Minibinder substitutions against a pentapeptide repeat protein

The binder covered a surface made almost entirely of loops on a pentapeptide repeat-containing protein from Alphaproteobacteria, where aromatic and aliphatic side chains lay among glycines and polar residues. The starting design, an 84-residue minibinder, met it mainly with its second helix and neighboring strands. All structures and binding outcomes were computed, and none was measured.

Target sequence: MPEMKRVKFALLAGLATMLAPLAAHAQDASQIQSVIDGKKSCIGCNLFQASFGLADLTGRDFENARLRQADLSISTLDKANLKGANLSVANMFGVRAQNANLQNADLTDATLVGAWLGGADLTGAKLDGTLLSGAYLKTARGLTATSLSRAYCDDTTQLPAGLTSAQCRQN

Starting binder: MKSKRKVEHTIDLKKFDAEASNLDDDDEEAFHALFARFQREIKKAIKDAALSQKSDGEVTVKITLPGVTNTQTYRLDKGKIKLV

Here is the predicted structure of the unmutated complex.
Amino acid sequence: MPEMKRVKFALLAGLATMLAPLAAHAQDASQIQSVIDGKKSCIGCNLFQASFGLADLTGRDFENARLRQADLSISTLDKANLKGANLSVANMFGVRAQNANLQNADLTDATLVGAWLGGADLTGAKLDGTLLSGAYLKTARGLTATSLSRAYCDDTTQLPAGLTSAQCRQN
Amino acid sequence: MKSKRKVEHTIDLKKFDAEASNLDDDDEEAFHALFARFQREIKKAIKDAALSQKSDGEVTVKITLPGVTNTQTYRLDKGKIKLV
Repeated sequence: MPEMKRVKFALLAGLATMLAPLAAHAQDASQIQSVIDGKKSCIGCNLFQASFGLADLTGRDFENARLRQADLSISTLDKANLKGANLSVANMFGVRAQNANLQNADLTDATLVGAWLGGADLTGAKLDGTLLSGAYLKTARGLTATSLSRAYCDDTTQLPAGLTSAQCRQN
Repeated sequence: MKSKRKVEHTIDLKKFDAEASNLDDDDEEAFHALFARFQREIKKAIKDAALSQKSDGEVTVKITLPGVTNTQTYRLDKGKIKLV
């Protein structure tokens, strides 16, 4: 019997090793449901891969939330607080985010194609690999030549004065 | 039983891009109105495509801008539209 216990323990340890990456991608279903139910604040929530497409998220507080790989397509985030949020790989196609706070947000590899970002604050945001085609950024704040050089854009992108699409990442 | 029904709906946004190109660069109100109409029309197209389904179908929505194609597939699940 001692040898069977050692074999079982080794197999469970191997299984635990295989599950570790999966645990890093887990979401909090009760926190996602609270957002769906209209709760205003979800500061620091784990909203990994949450399905918020077409949702009205006006004025919500997602400060420091984990929204990695979330679907926010065609949602409304006007006046939302996304300061420090992890939005890496998020689908933000066609979002409205007027006056949203995106300070220090991680938008790495997110899509903002066709997004409205009028009056949004992008100070310190990470735009590495972010797709900005068709986005309105003319009145956005905190966008710099340095941060823009890490993003993809083109001549359909409406950029603030002093920035041009030639400054975007060229691959 | 029945095969999964698949509907493809394409939203070509060349018209909206052309309209944006004709606006005065300083007219933020006009841009805001254009983007609000854009979002509203896309939501309507996704909703209409989803409502045309039986309960076990997929709707593929292609949304294009010049130089970019965004393809998304939605499923109607208990009256809710979910990205697949």

Each trial made substitutions in the template, meaning the best design up to that point.

Trial 1 made V68H, K82R and L83A. Benchmarked against the template, the variant ranked higher for predicted binding. On the third strand, H68 kept valine's contact with target S133 while adding a hydrogen bond to it and packing against V113, plausibly because its ring offered both bulk and polarity. A83 only grazed target D71, where leucine had packed, and R82 made no lasting contact. All three were carried forward.

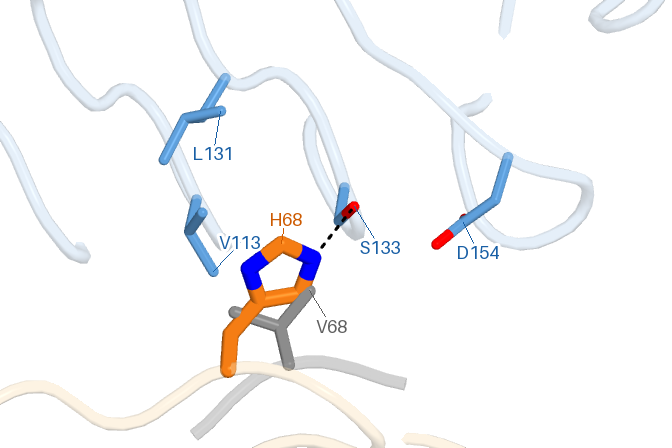
V68H near target V113 and S133, with the old side chain gray, the new one orange and target residues blue. Here and below, any dashes link polar atoms that lie close in one sampled model; the text follows the consensus of the predictions, so the two can differ.

Trial 2 compared F35I, Q72K, R82T and A83Q with the template: predicted binding was far weaker. The complex could not be modelled reliably. F35, on the second helix, had lain against target A115, W116 and Y136, and a branched isoleucine may have fitted that aromatic patch poorly. The other three positions had contributed little contact.

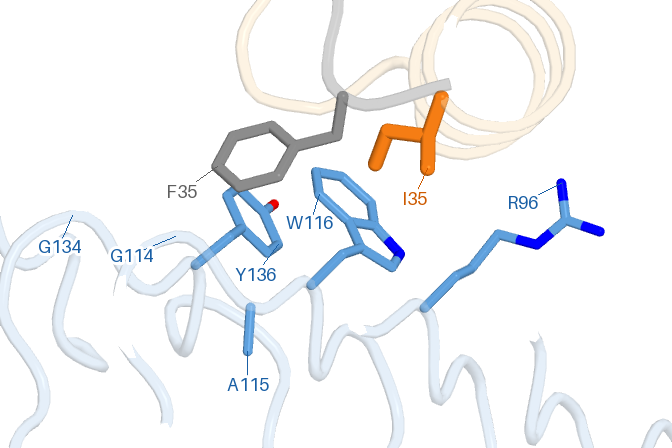
F35I near target A115, W116 and Y136.

Trial 3 scored L13I, I42D and K43Q against the template, and predicted binding was judged equivalent. D42 gave up isoleucine's packing on target I74, while Q43 traded contacts with L54 and I74 for a hydrogen bond to the I74 backbone. I13 lost a faint contact with target F93. Gains and losses may have balanced, and the template was kept.

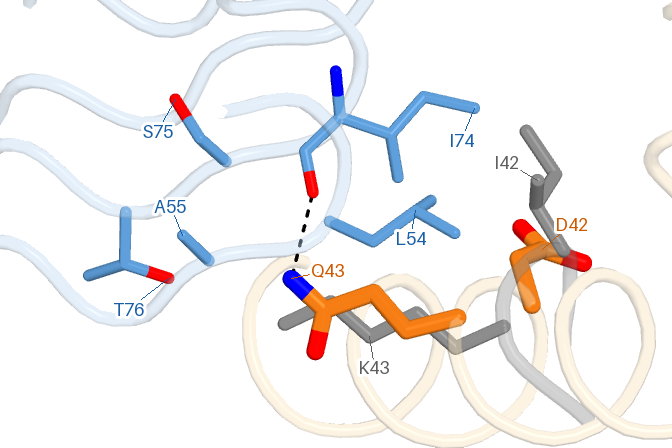
K43Q and I42D near target L54 and I74.

In trial 4, the E28R and F31V variant showed greatly reduced binding in the prediction. Early in the second helix, E28 had packed against target W116, Y136 and T139 and hydrogen-bonded to T139, whereas arginine merely brushed Q98 and N99. V31 kept target W116 but no longer reached Y136 or Q158. Both substitutions thus thinned the cover over the same aromatic pair, a likely reason for rejection.

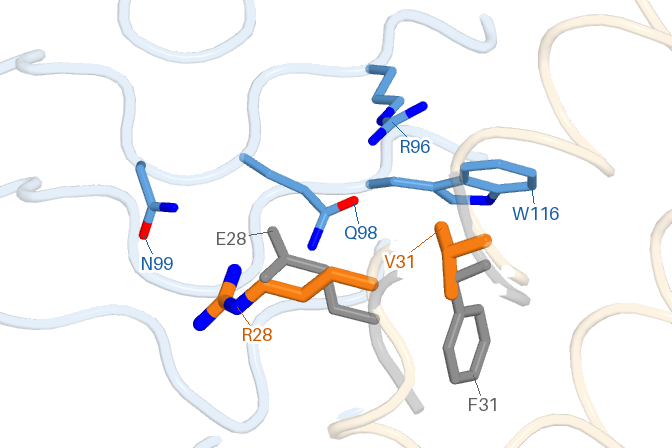
E28R and F31V near target Q98, N99 and W116, with the old binder overlaid on the new pose.

Trial 5 introduced E28Q and H32F, a mutant expected to bind less avidly than the template. Although similar to glutamate in size, Q28 kept only the packing on target T139, losing the hydrogen bond and both aromatic contacts. F32 replaced histidine's hydrogen bonds to target R96 and Q98 with packing and stayed on W116. Either exchange could have been costly, and the pair was dropped.

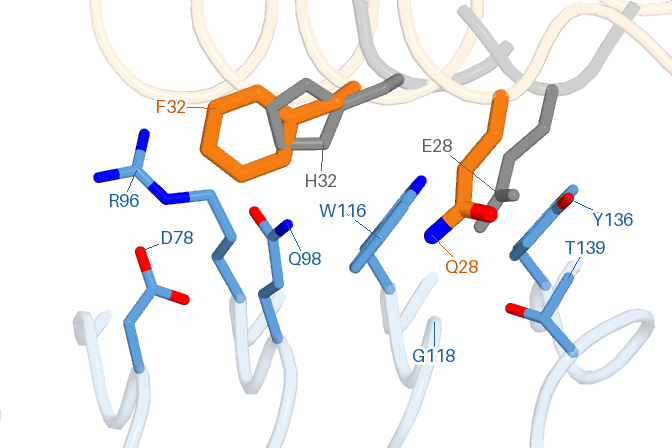
E28Q and H32F near target R96, Q98, W116 and T139.

Trial 6 made A20Q and F35Y. Set against the template, the variant ranked higher for predicted binding. Y35 preserved the ring's packing on target A115, W116 and Y136, added G114, and hydrogen-bonded to the G134 backbone, as its extra hydroxyl allowed. On the first helix, Q20 reached the backbone of target T156, where alanine had made no lasting contact. Both entered the template, with neither tested alone.

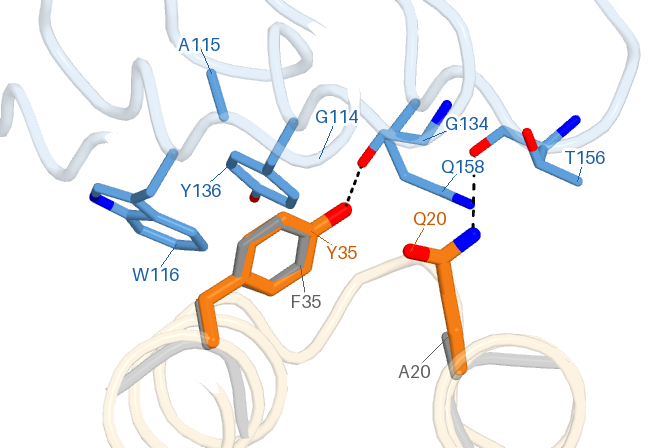
F35Y and A20Q near target W116, G134, Y136 and T156.

Trial 7 compared F16I, Q20K and Y35R with the template: modelled binding was much weaker. The binder shifted, and R35 left the aromatic patch and the G134 bond for target G94 and R96. K20 lost the bond to target T156, and I16 a slight contact with G134. Binder E28 and H32 also came off target W116, suggesting that this end of the helix had loosened.

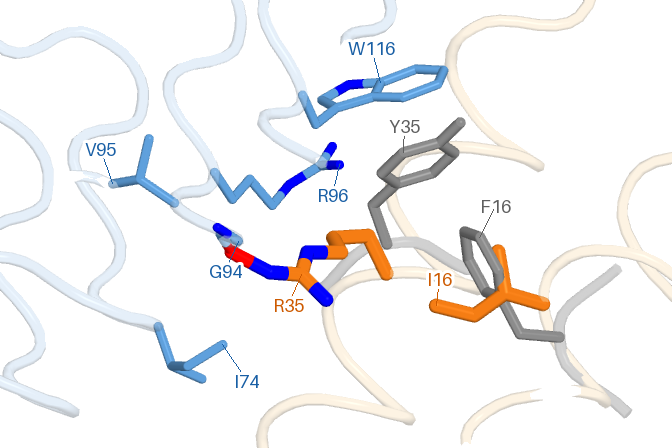
Y35R and F16I near target G94, R96 and W116, with the old binder overlaid on the new pose.

Trial 8 scored Q20M, F38R, Q39N and Q72K against the template, and predicted binding was judged better. Midway along the second helix, R38 bonded to the backbone of target G114, where phenylalanine had no persistent contact in the template. K72 turned a hydrogen bond with target D71 into a salt bridge. The shorter N39 lost bonds to target S75 and T76 but kept the one to G94, and M20 gave up T156. The new polar contacts may have outweighed these losses, and all four substitutions were adopted.

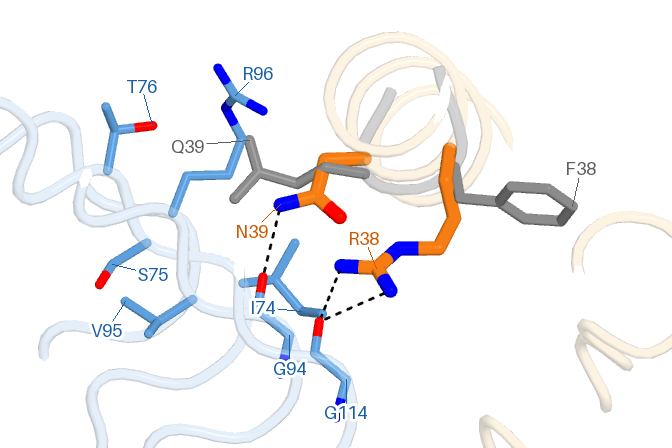
Q39N and F38R near target I74, G94, R96 and G114.

In trial 9, the Y35V, A36F, R38Q and N70E variant showed essentially unchanged predicted binding. The binder settled differently, with V35 against target T76 and R96, Q38 bonded to R96, and F36 out of contact. E70 stayed on target F93 but lost its bond to N91. Binder E28 lost its usual hold, perhaps offset by D17 pairing with target R96 and M20 packing on R96 and W116. The template stayed in place.

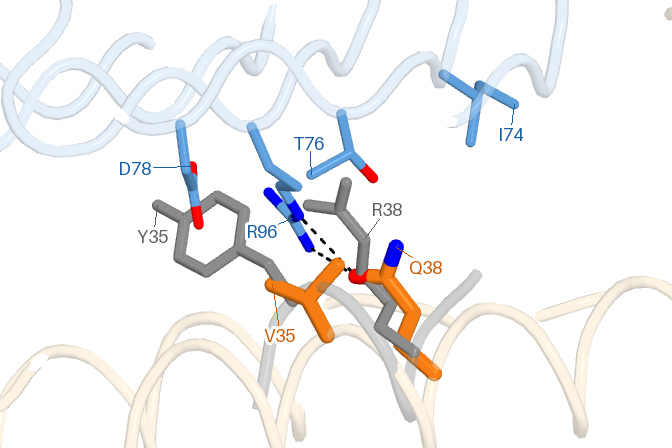
Y35V and R38Q near target T76 and R96, with the old binder overlaid on the new pose.

Trial 10 introduced D25S, A36L and A83V, a mutant predicted to bind less avidly than the template. L36 gained packing on target R96, and S25 grazed K138 as aspartate had. On the fourth strand, V83 stayed against target G53 but lost the backbone hydrogen bond to S51. Binder H68 also let go of target S133, so lost hydrogen bonds may explain the setback.

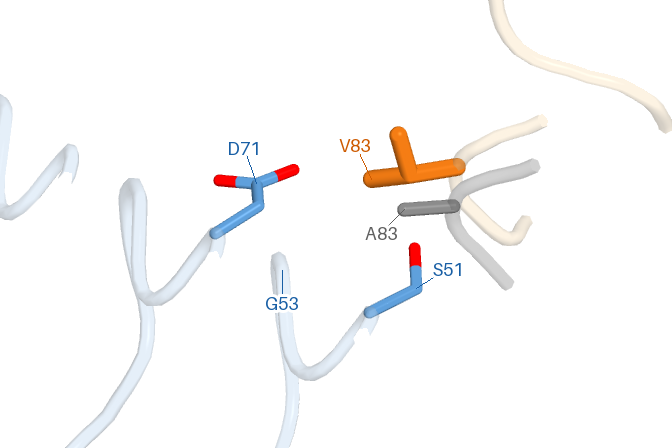
A83V near target S51, G53 and D71.

Trial 11 made E28K, N39M and Y74F. Benchmarked against the template, the variant ranked far lower for predicted binding. K28 lost all of glutamate's contacts, possibly because a positive charge was unwelcome near target K138. M39 packed on target L54 and I74 without asparagine's bond to G94, while F74 stayed on L54. The binder moved, and its Y35 lost the bond to target G134.

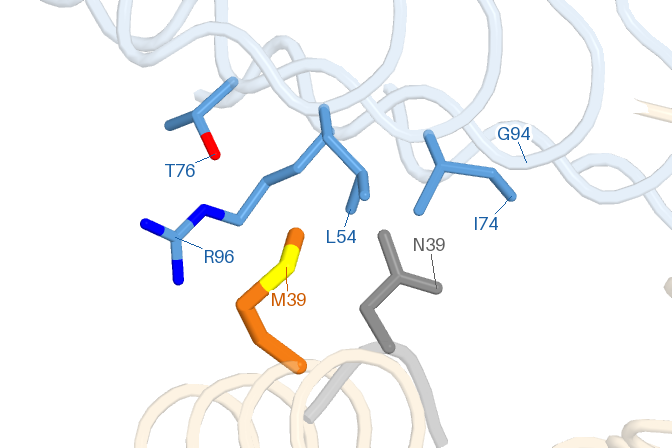
N39M near target L54, I74 and G94.

Trial 12 compared F31L, H32F, I42V and I63V with the template: predicted binding was stronger. L31 still covered target W116 and Y136, though not Q158. F32 traded a hydrogen bond to target R96 for packing across R96 and Q98, while staying on W116. V42 eased off target I74, V63 remained on F93, and binder D26 gained a salt bridge to target K138. All four were kept. H32F had also appeared in trial 5, which pointed to E28Q as the likelier problem there.

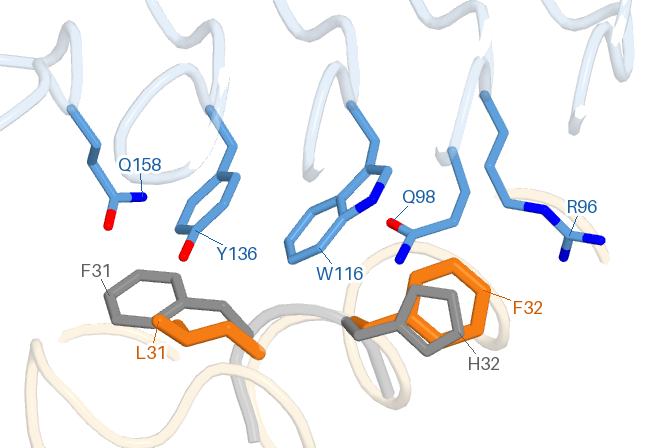
H32F and F31L near target R96, Q98, W116 and Y136.

Trial 13 scored D26Y, E28K, F32Y and H68F against the template, and predicted binding was judged far worse. No dependable arrangement of the complex emerged. The substitutions removed the acid paired with target K138, reversed the charge beside T139, and left position 68 unable to donate a side-chain bond to S133. Their separate effects, and that of the hydroxyl on Y32, were unresolved.

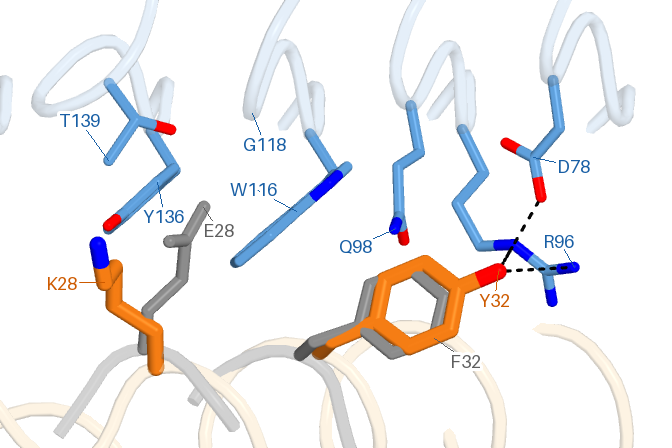
F32Y and E28K near target R96, W116, Y136 and T139.

In trial 14, the E28M, L31F, K72R and V84M variant showed sharply reduced predicted binding, and its placement was uncertain. F31 restored an earlier residue, R72 kept the charge facing target D71, and V84 had only skimmed target S51. That made E28M the main suspect, since methionine could not reproduce glutamate's hydrogen bond to target T139.

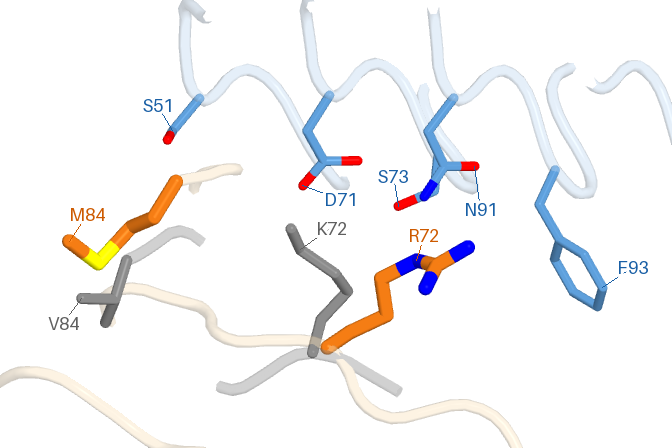
K72R and V84M near target S51 and D71, with the variant overlaid on the earlier design's pose.

Trial 15 introduced T10S and G67D, a mutant expected to bind less avidly than the template. Neither the first-strand position nor the loop position touched the target consistently, before or after. Binder Y35 even gained a hydrogen bond to target Q158, so the contacts did not account for the decline.

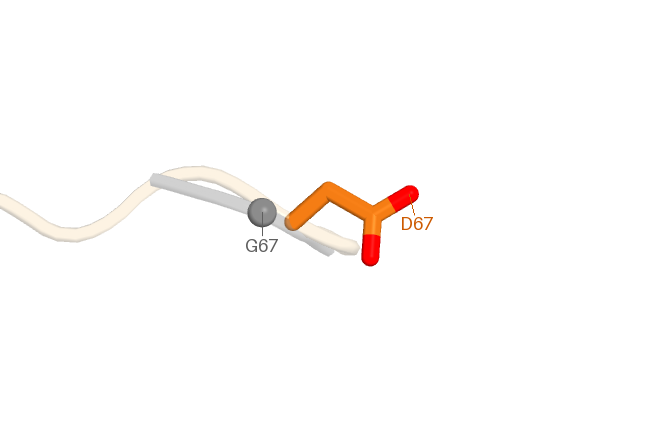
G67D, with no target residue near enough to be drawn.

Trial 16 made D26Q, E28N, H68I and Y74N. Set against the template, the variant ranked far lower for predicted binding and could not be placed with confidence. Two acids near target K138 and T139 became neutral, the histidine bonded to S133 became nonpolar, and the ring resting on L54 was removed. Losses at several sites probably added up.

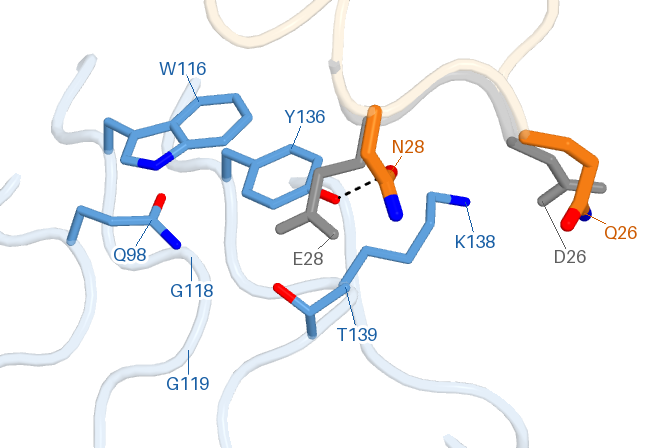
E28N and D26Q near target W116, Y136, K138 and T139.

Trial 17 compared F32I and L65M with the template: predicted binding was weaker. I32 touched target W116 but no longer spanned R96 and Q98, suggesting that a broad ring fitted better. On the second strand, M65 kept target F93 and V113 and added G114. Binder Y35 lost its bond to target G134 and E28 slipped off Y136, so either substitution may have disturbed its neighbors.

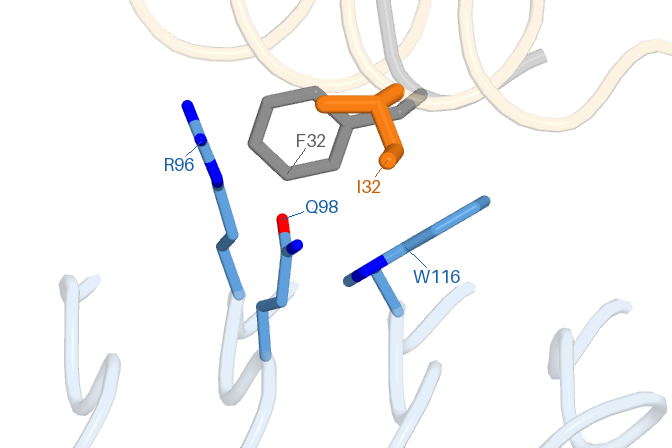
F32I near target R96, Q98 and W116.

The best design overall came from trial 12, combining the gains of trials 1, 6, 8 and 12. It ranked far above the start for predicted binding, with a confidently modelled interface.

Final binder: MKSKRKVEHTIDLKKFDAEMSNLDDDDEEALFALYARRNREVKKAIKDAALSQKSDGEVTVKVTLPGHTNTKTYRLDKGKIRAV

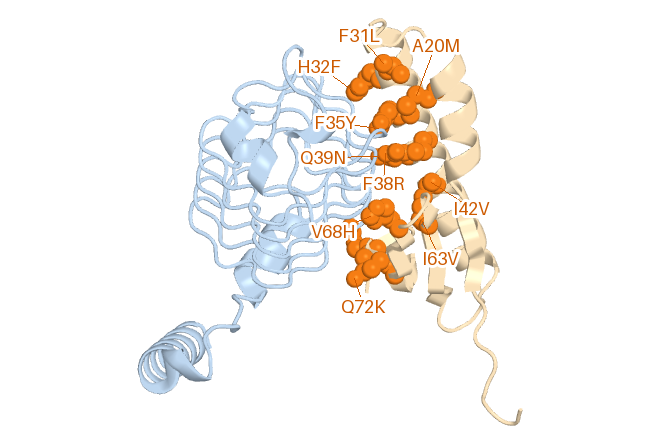
The final complex, with the target pale blue, the binder pale orange and side chains that differ from the start as orange spheres.

The predictions favored a helix covering target W116 and Y136, with glutamate at binder position 28 bonded to target T139, leucine or phenylalanine at 31, phenylalanine at 32, and tyrosine at 35 reaching the target G134 backbone. Around this core, they favored polar partners: binder D26 for target K138, R38 and N39 for the G114 and G94 backbones, H68 for S133, and K72 for D71. Binder V63 and L65 supplied nonpolar cover for target F93, as I46 and Y74 did for L54, and a small alanine at 83 suited target G53.

The clearest thing to avoid was replacing E28, since every such variant was predicted to bind worse, although each carried other substitutions too. Designs with isoleucine at 32, or isoleucine or arginine at 35, also fared worse, and valine at 35 broke even only in a shifted arrangement.